# Redesigning a nanobody against an inhibitor I9 domain, edit by edit

The target is the inhibitor I9 domain-containing protein from Paenibacillus.

Target sequence: MTKDEIIEVKASVGALKVDQIEKYINTNHKDFLNPENKKVIVYIEEPLVNLAPEQLQKLSKIKNMGAIVVNSLEELKGVL

Starting nanobody, numbered sequentially along the chain rather than by an antibody scheme: QVQLVETGGGLVQPGGSLKLSCAASGSLSLFDTIGWYRQAPGKQRELVATMSNKGGTKSEDSVKGRFTISRDNAKNTVYLQMNSLKPEDTAVYYCNARLELIISLDYWGQGTQVTVSS

Computed backbone of the complex, before any changes:
């Protein structure tokens, strides 16, 4: 965690839980965790290739909520 | 695992019409942009028409007024209606679906040949 960002690191899209990310973004969530409205970054370590439809759905959902999805340290540095 | 399959290509005379279809194995609504590109022999692949997930469209100037992109969400299919065809429209037409992350994820079909000739 930095003072300006929340960074969630996952080994794969399979490990990603959309509700966990929603707690950082949806101010109406009863368990809302981001009162300072920090930038939410989700770093997936496994390459994003040949994804199944349900994995794409997870990525599409969190991106449309406002999370920034990155797949490398280079991309991560670019959005800090 | 997401696959796109184009159909509807063929041989047509100048001035004729064709309708291309692209069926997806996954939901097209997962993508930010869907559309059509084409590649003529010896040339680079070029944009023909795209549609955003909000319904906005973009097309290349040479096809405006002649080609129309549309979609049928119930059939998970995107279409390209091609009217007033010209010999210069001869190309392989490719379907594309794109999820825009920092580095976009693109899915492409195998292509369908369109030949416009006397």
């Amino acid at each position: 965690m930095t003072k300006d960002e929340i960074i969630e690191v996952k080994a794969s899209v399979g490990a990603l839980k959309v509700d966990q990310i929603e707690k950082y973004i949806n101010t109406n969530h009863k368990d809302f965790l981001n009162p300072e409205n920090k930038k939410v970054i989700v770093y997936i370590e496994e390459p994003l290739v040949n994804l199944a439809p349900e994995q794409l759905q997870k990525l599409s959902k969190i991106k449309n909520m406002g999370a920034i999805v990155v797949n490398s340290l280079e991309e991560l540095k670019g959005v800090l | 695992q997401v696959q796109l399959v184009e159909t509807g290509g063929g041989l047509v005379q100048p001035g004729g019409s064709l309708k291309l279809s692209c069926a997806a194995s996954g939901s097209l609504s997962l993508f930010d942009t869907i559309g059509w590109y084409r590649q003529a022999p010896g040339k680079q692949r070029e944009l023909v028409a795209t549609m955003s997930n909000k319904g906005g469209t973009k097309s290349e100037d040479s096809v405006k007024g002649r080609f129309t992109i549309s979609r049928d969400n119930a059939k998970n299919t995107v279409y390209l209606q091609m009217n007033s065809l010209k010999p210069e429209d001869t190309a392989v037409y490719y379907c594309n679906a794109r999820l825009e992350l920092i580095i976009s994820l693109d899915y492409w079909g195998q292509g369908t040949q369109v030949t416009v000739s006397s």

The structures and the outcomes described here are all computed: each is a predicted change in binding, and none has been measured.

## p.Gly26His with p.Ile102Val

This step makes two edits to the nanobody, p.Gly26His in CDR1 and p.Ile102Val in CDR3. Judged against the starting design, the double variant's predicted hold on the target is firmer, and it becomes the parent sequence.

Gly26 makes only marginal contact with the target's Pro53, whereas His26 rests squarely against it. The framework residue Val2 gives up its own contact with Pro53 in the same model. At the other edit, Ile102 sits against the target's Ile68, Glu75 and Val79; Val102 keeps the last two and exchanges Ile68 for Val70. The shorter side chain probably still suits this largely nonpolar patch, but the edits arrive together, so the gain can't be assigned to either.

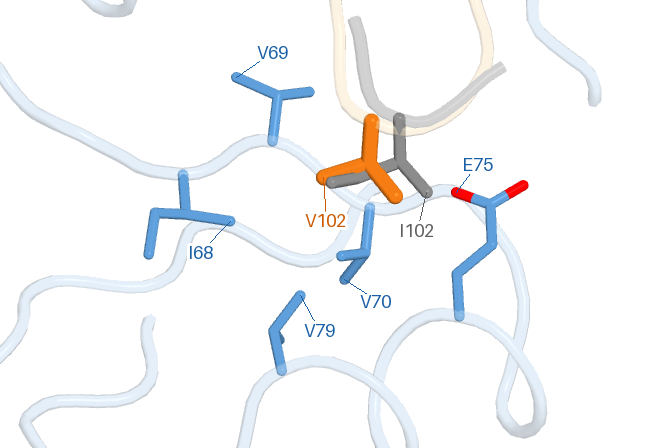
Close-up of p.Ile102Val, with the old side chain in gray, the new one in orange and the target's Ile68, Val69, Val70, Glu75 and Val79 in blue. In every panel, a dashed line is a polar contact in that particular model; some don't hold up in repeat predictions, and the text doesn't count them.

## p.Leu30Val

The next edit, p.Leu30Val, trims a hydrophobic side chain in CDR1. Scoring p.Leu30Val suggests better predicted binding to the target, and Val30 is carried forward.

In the parent sequence, Leu30 lies against the target's Gln57. Val30 keeps that contact, and its backbone now also hydrogen-bonds to the target's Ser60. The starting design had this same backbone bond, but it is absent from the model that followed the first step. Its return is a plausible reason for the improvement: a smaller side chain may let the loop sit where its backbone can reach Ser60.

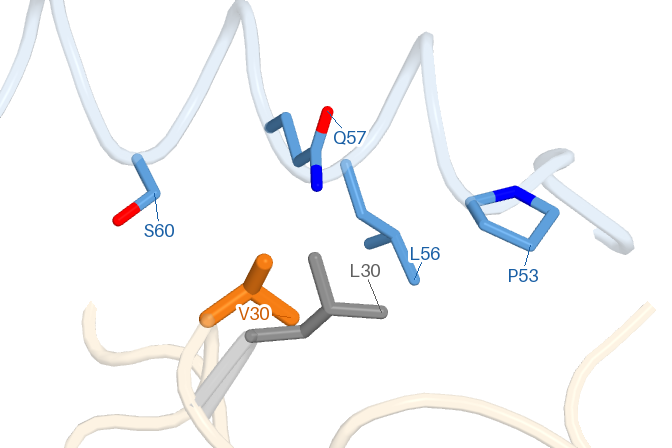
Close-up of p.Leu30Val, with the target's Pro53, Leu56, Gln57 and Ser60 drawn.

## p.Leu99Glu with p.Val102Ile

Two CDR3 edits come together here: p.Leu99Glu, and p.Val102Ile, which restores the starting residue at 102. Predicted binding by the double variant trails that of the parent sequence by a wide margin, so neither edit is kept.

Before the change, Leu99 rests on the target's Ser60, and Val102 on Val70, Glu75 and Val79. Afterwards the model no longer settles on a trustworthy arrangement of the complex, so there are no new contacts to interpret. Ile102 was accommodated in the starting design, which makes Glu99 the likelier culprit, perhaps because it puts a charge where a greasy side chain had been. That remains an inference, since the pair is never separated.

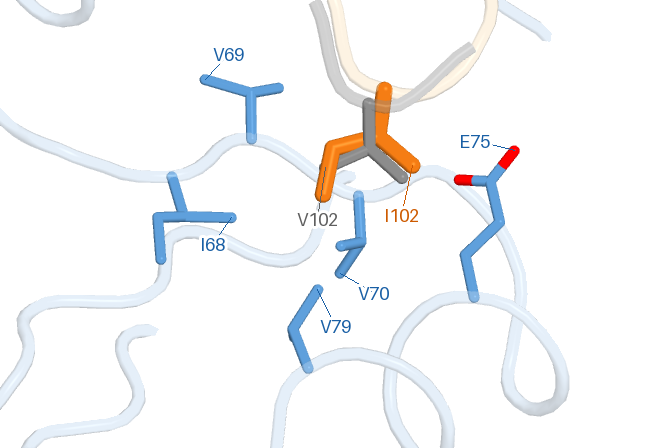
Close-up of p.Val102Ile, with the target's Ile68, Val69, Val70, Glu75 and Val79 drawn.

## p.Leu99Phe

This step returns to position 99 alone, with p.Leu99Phe, an aromatic ring in place of a branched aliphatic chain. Following p.Leu99Phe, predicted binding to the target is greatly reduced, and the parent sequence keeps Leu99.

The contacts at the site itself look richer. Leu99 touches only Ser60, while Phe99 reaches the target's Leu56, Leu59 and Ser60, and the backbone of the binder's Glu100 gains a hydrogen bond to Lys63. The losses lie around it: Val30 drops its backbone bond to Ser60, Leu101 comes away from Lys63, and Val102 comes away from Val70. The bulkier ring probably wins its own contacts at its neighbors' expense.

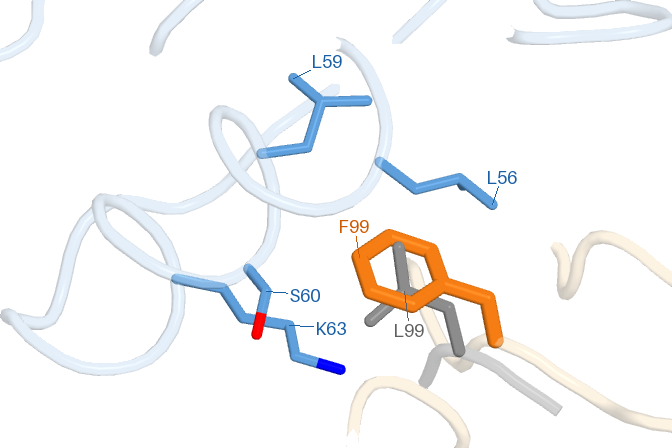
Close-up of p.Leu99Phe, with the target's Leu56, Leu59, Ser60 and Lys63 drawn.

## p.Val102Thr

The edit p.Val102Thr swaps a CDR3 side chain for one of similar size that carries a hydroxyl. Honestly, the p.Val102Thr mutant looks like a wash in the predictions, and Val102 stays.

Val102 packs against the target's Val70, Glu75 and Val79. Thr102 holds on to the first two, loses Val79, and uses its side chain to hydrogen-bond to the backbone of Val69. Leu101 also picks up a contact with Leu59. A polar bond gained for a nonpolar contact lost seems a fair trade, which would fit the level result.

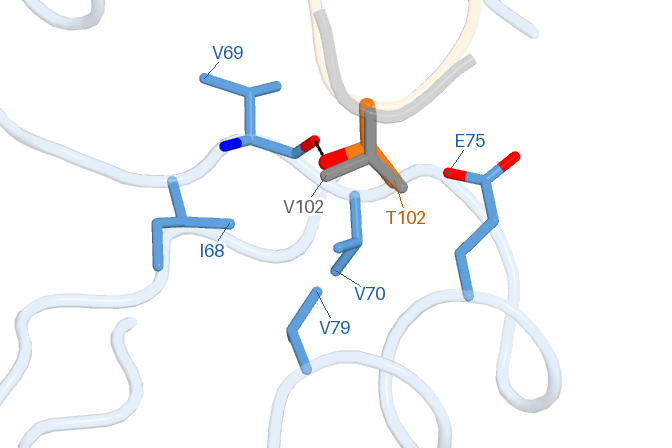
Close-up of p.Val102Thr, with the target's Ile68, Val69, Val70, Glu75 and Val79 drawn.

## p.Leu99Ile with p.Leu101Arg

Here p.Leu99Ile reshapes one CDR3 leucine while p.Leu101Arg gives another a positive charge. Judged against the parent sequence, the double variant's predicted hold on the target is far looser, and both leucines are retained.

In the parent, Leu99 contacts Ser60, and Leu101 lies across the target's Lys63 and Val69. The variant yields no dependable model of the complex. Arg101 would bring a positive charge close to the positively charged Lys63, which is a reasonable suspicion, but the step can't show how much of the damage belongs to Ile99.

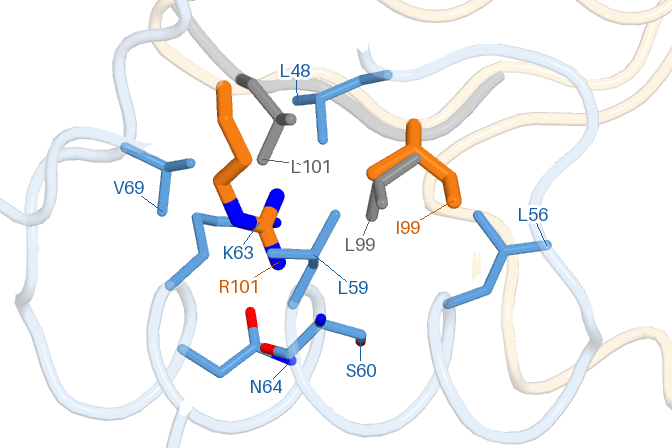
Close-up of p.Leu101Arg and p.Leu99Ile, with the variant laid onto the earlier design's pose and the target's Leu48, Leu56, Leu59, Ser60, Lys63, Asn64 and Val69 drawn.

## p.Phe31Tyr

The edit p.Phe31Tyr, in CDR1, keeps the aromatic ring and adds a hydroxyl. Scoring p.Phe31Tyr suggests better predicted binding to the target, and Tyr31 joins the parent sequence.

Phe31 packs against the target's Leu56, and so does Tyr31. No new hydrogen bond appears, so the listed contacts don't explain the gain. What they do show is that the aromatic contact with Leu56 survives the added polarity.

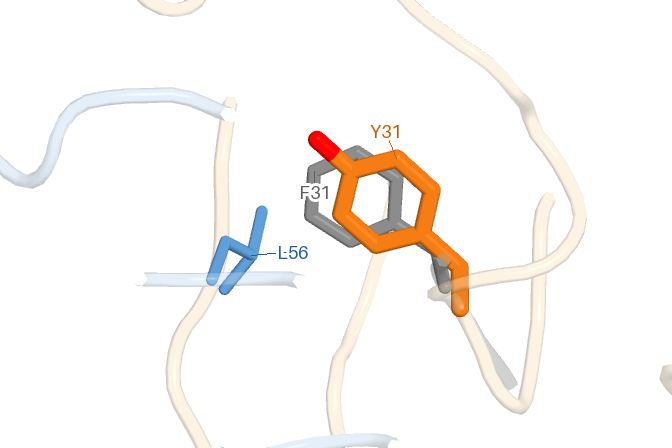
Close-up of p.Phe31Tyr, with the target's Leu56 drawn.

## p.His26Gly with p.Ile103Gly

Two side chains are removed at once: p.His26Gly returns CDR1 to its starting residue, and p.Ile103Gly strips a CDR3 position bare. Predicted binding by the double variant surpasses that of the parent sequence, and both glycines are carried forward.

His26 gives up its packing on the target's Pro53, and Ile103 its packing on Glu75; each glycine is left with marginal contact at best. Elsewhere the interface gains. Val2 forms a backbone-to-backbone hydrogen bond with the target's Leu51 and settles on Leu56, and Val30 now touches Ser60. Removing bulk may let the nanobody sit closer in these places, though which glycine matters more is unknown.

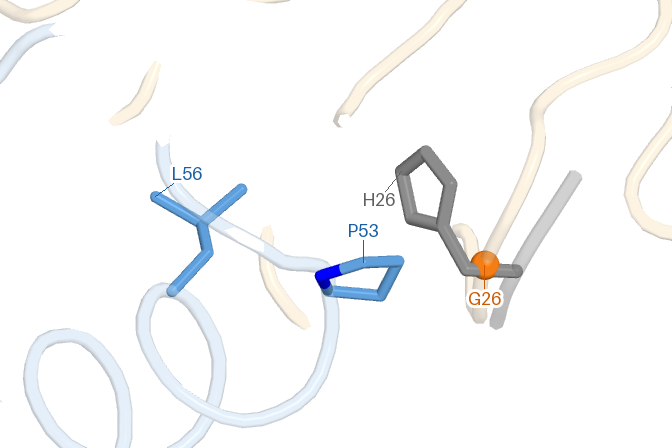
Close-up of p.His26Gly, with the target's Pro53 and Leu56 drawn.

## p.Val30Asp

The edit p.Val30Asp places a negative charge in CDR1. Following p.Val30Asp, predicted binding to the target is essentially unaltered, and Val30 remains in the parent sequence.

Val30 packs on the target's Leu56, Gln57 and Ser60, and its backbone bonds to Ser60. Asp30 keeps the Gln57 contact and the backbone bond but loses the packing on Leu56 and Ser60. The surviving backbone bond, which doesn't depend on a hydrophobic side chain, may be what keeps the acid tolerable.

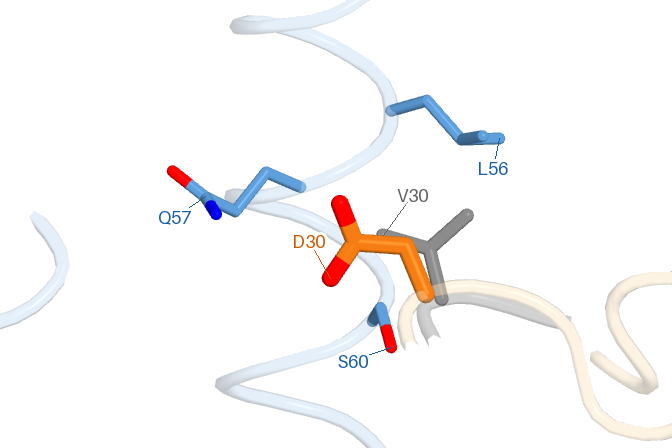
Close-up of p.Val30Asp, with the target's Leu56, Gln57 and Ser60 drawn.

## p.Val30Asp with p.Ser52Thr

The same CDR1 edit, p.Val30Asp, is now paired with p.Ser52Thr in CDR2. Honestly, this double mutant also looks like a wash by prediction, and the parent sequence is unchanged.

Asp30 behaves as it does alone, keeping Gln57 and the backbone bond to Ser60 while losing the other packing. Neither Ser52 nor Thr52 has a lasting contact with the target, so an added methyl group there would be expected to matter little.

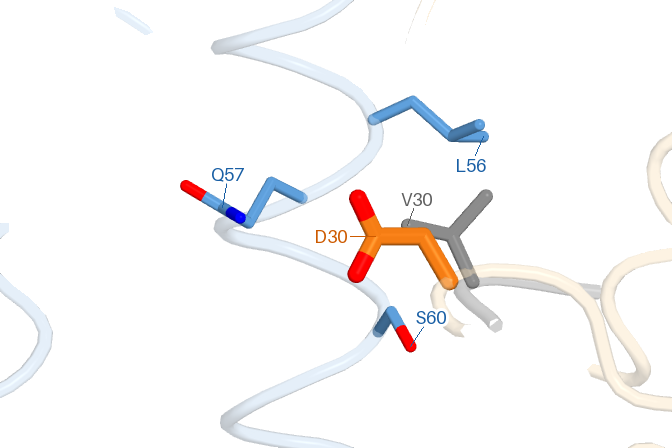
Close-up of p.Val30Asp in the paired variant, with the target's Leu56, Gln57 and Ser60 drawn.

## p.Leu99Tyr

At CDR3 position 99, p.Leu99Tyr introduces an aromatic ring with a hydroxyl. Judged against the parent sequence, the p.Leu99Tyr variant's predicted hold on the target is far looser, and Leu99 stays.

By this point Leu99 nestles against the target's Leu56, Leu59 and Ser60. With Tyr99 the model finds no reliable placement, so the new contacts can't be read. Size is the likely problem, as it seems to be for Phe99: this spot appears to have room for leucine but not for a large ring.

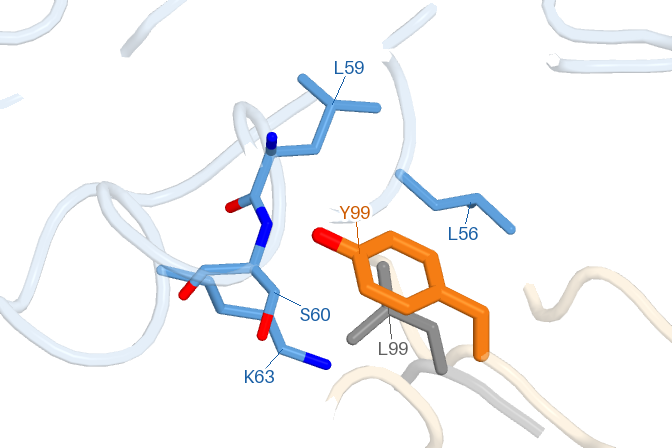
Close-up of p.Leu99Tyr, with the target's Leu56, Leu59, Ser60 and Lys63 drawn.

## p.Ser29Arg

The edit p.Ser29Arg puts a long, positively charged side chain in CDR1. Scoring p.Ser29Arg suggests roughly unchanged predicted binding to the target, and Ser29 is kept.

Ser29 only grazes the target's Ser60, and Arg29 makes no lasting contact at all. Nearby, Val30 loses its packing on Ser60. The charge finds no partner on the target, which probably explains why it brings no benefit.

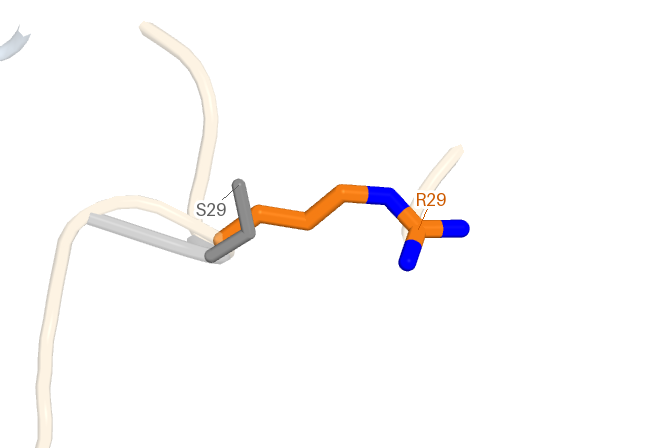
Close-up of p.Ser29Arg, with no target residue near enough to be drawn.

## p.Tyr107Arg

The edit p.Tyr107Arg, late in CDR3, replaces an aromatic residue with a charged one. Predicted binding by the p.Tyr107Arg variant trails that of the parent sequence badly, and Tyr107 is retained.

Tyr107 packs on the target's Leu56; Arg107 has no steady contact. The loss spreads, too: Val2 gives up both its backbone bond to Leu51 and its packing on Leu56, and Val30 leaves Ser60. A charged, non-aromatic side chain is a poor substitute beside a leucine, and Tyr107 seems to help hold this whole edge together.

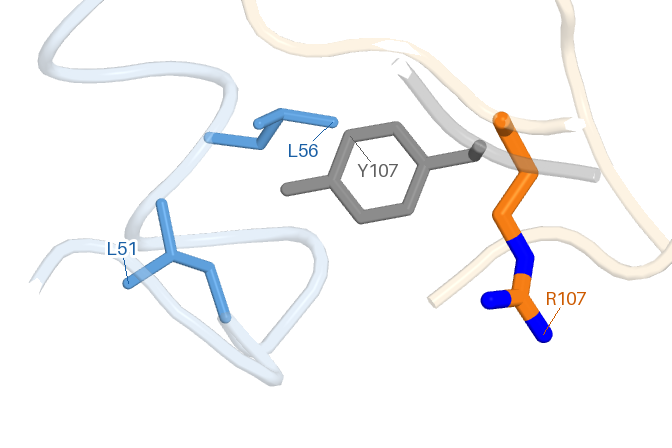
Close-up of p.Tyr107Arg, with the target's Leu51 and Leu56 drawn.

## p.Tyr31Met

The edit p.Tyr31Met trades the CDR1 ring for a flexible, nonpolar chain. Following p.Tyr31Met, predicted binding to the target is greatly reduced, and Tyr31 stays in place.

Tyr31 packs on the target's Leu56, while Met31 scarcely reaches it. Leu99 also loses Leu56, and Val30 loses Ser60. The backbone bond to Leu51 passes from Val2 to the binder's Gln1, so that link is preserved in another form. Since Phe31 and Tyr31 both hold Leu56, the missing ring is the probable cause.

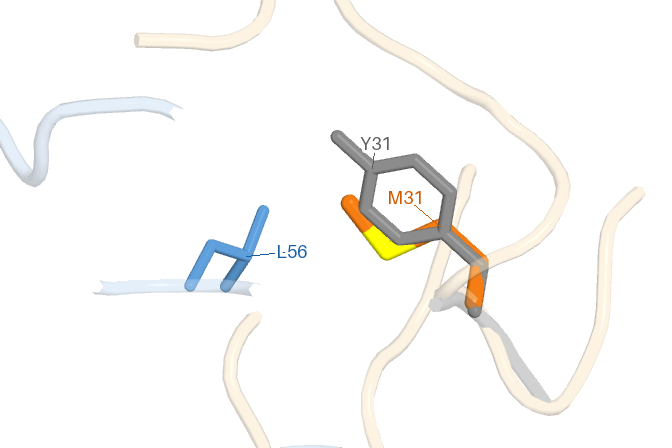
Close-up of p.Tyr31Met, with the target's Leu56 drawn.

## p.Leu101Tyr

The edit p.Leu101Tyr enlarges a central CDR3 side chain and adds a hydroxyl. Honestly, the p.Leu101Tyr mutant looks like a step backward in the predictions, and Leu101 remains.

Leu101 covers the target's Lys63 and Val69. Tyr101 keeps Val69, leaves Lys63, and adds Leu48, Asn71 and Glu75, with a hydrogen bond to Glu75. Glu100 also gains a backbone bond to Lys63. In exchange, Leu99 loses Leu59, and Val102 loses its backbone-to-backbone bond with Val69. The larger residue probably disturbs neighbors that matter more than its new contacts.

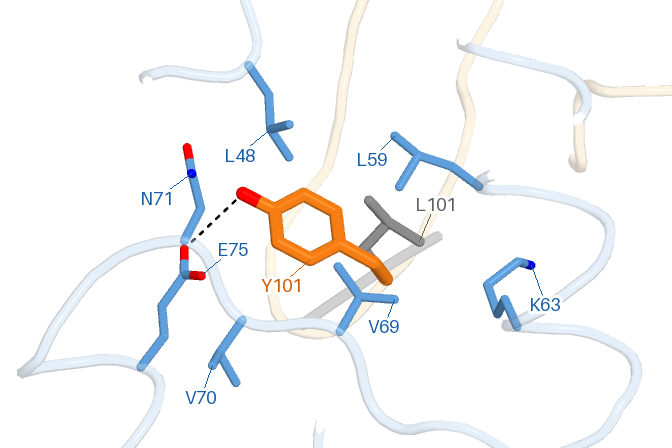
Close-up of p.Leu101Tyr, with the target's Leu48, Leu59, Lys63, Val69, Val70, Asn71 and Glu75 drawn.

## p.Gly103Ser

The edit p.Gly103Ser restores a small, polar side chain to CDR3. Judged against the parent sequence, the p.Gly103Ser variant's predicted hold on the target is neither firmer nor looser, and Gly103 is kept.

Gly103 barely meets the target's Glu75, whereas Ser103 hydrogen-bonds to it. Val102, next door, loses its backbone bond to Val69 and its packing on Val79. The new bond and these losses may roughly cancel.

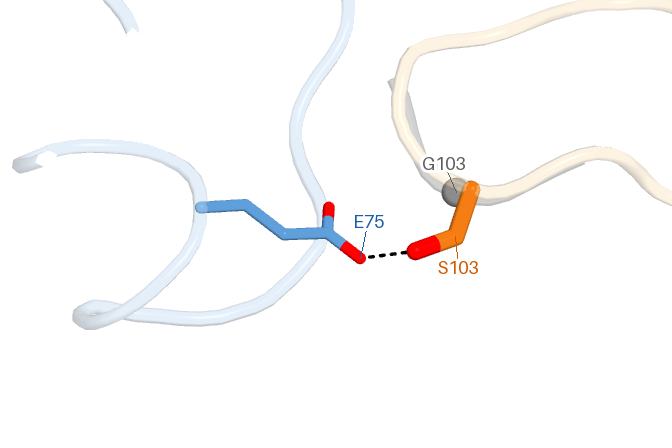
Close-up of p.Gly103Ser, with the target's Glu75 drawn.

## The overall best design

The best design is the parent sequence left by the paired glycine edits. It differs from the start by p.Leu30Val, p.Phe31Tyr, p.Ile102Val and p.Ile103Gly, and its predicted binding is far better than the starting design's.

Final nanobody: QVQLVETGGGLVQPGGSLKLSCAASGSLSVYDTIGWYRQAPGKQRELVATMSNKGGTKSEDSVKGRFTISRDNAKNTVYLQMNSLKPEDTAVYYCNARLELVGSLDYWGQGTQVTVSS

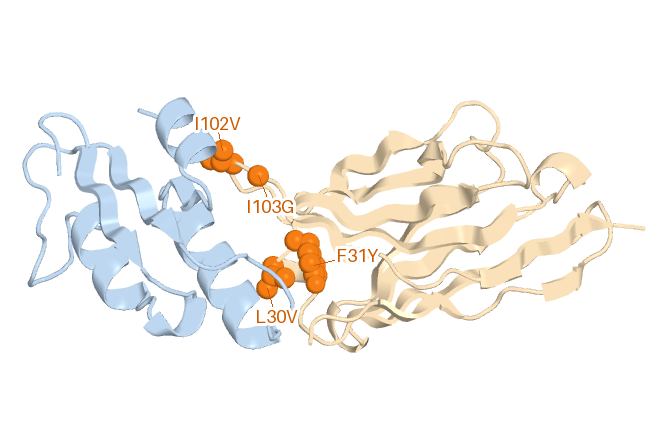
The whole final complex, with the target in pale blue, the nanobody in pale orange, and the side chains that differ from the start as orange spheres.

## What this target wants from a binder

The predictions favor a nonpolar, closely fitted CDR3. Position 99 wants leucine, facing the target's Leu56, Leu59 and Ser60: Phe and Tyr each fare far worse alone, and Glu and Ile fail in company. Position 101 also wants leucine, against Lys63 and Val69; Tyr is worse, and Arg is suspect but was only tried in a pair. Position 102 suits a compact residue beside Val69, Val70, Glu75 and Val79, with Val and Thr about equal.

Around the target's Leu56, the predictions favor aromatic rings at 31 and 107. At 31, Tyr outranks Phe, and Met is far worse; at 107, Arg is far worse than Tyr.

Position 30 is more forgiving. Val outranks Leu, Asp matches Val, and all three can bond to Ser60 through the backbone. Position 103 needs little: Gly and Ser score alike, and the benefit of removing Ile is tied up with the change at 26, whose own effect is unresolved. Positions 29 and 52 offer little leverage with the edits tried.

Asp32, which forms a salt bridge with Lys63, and Leu105, which packs on Leu48, were never varied. Keeping them is sensible, but their importance is unproven. The main things to avoid are large rings at 99 and 101, loss of the ring at 31 or 107, and judging an edit by its own new contacts while its neighbors lose theirs.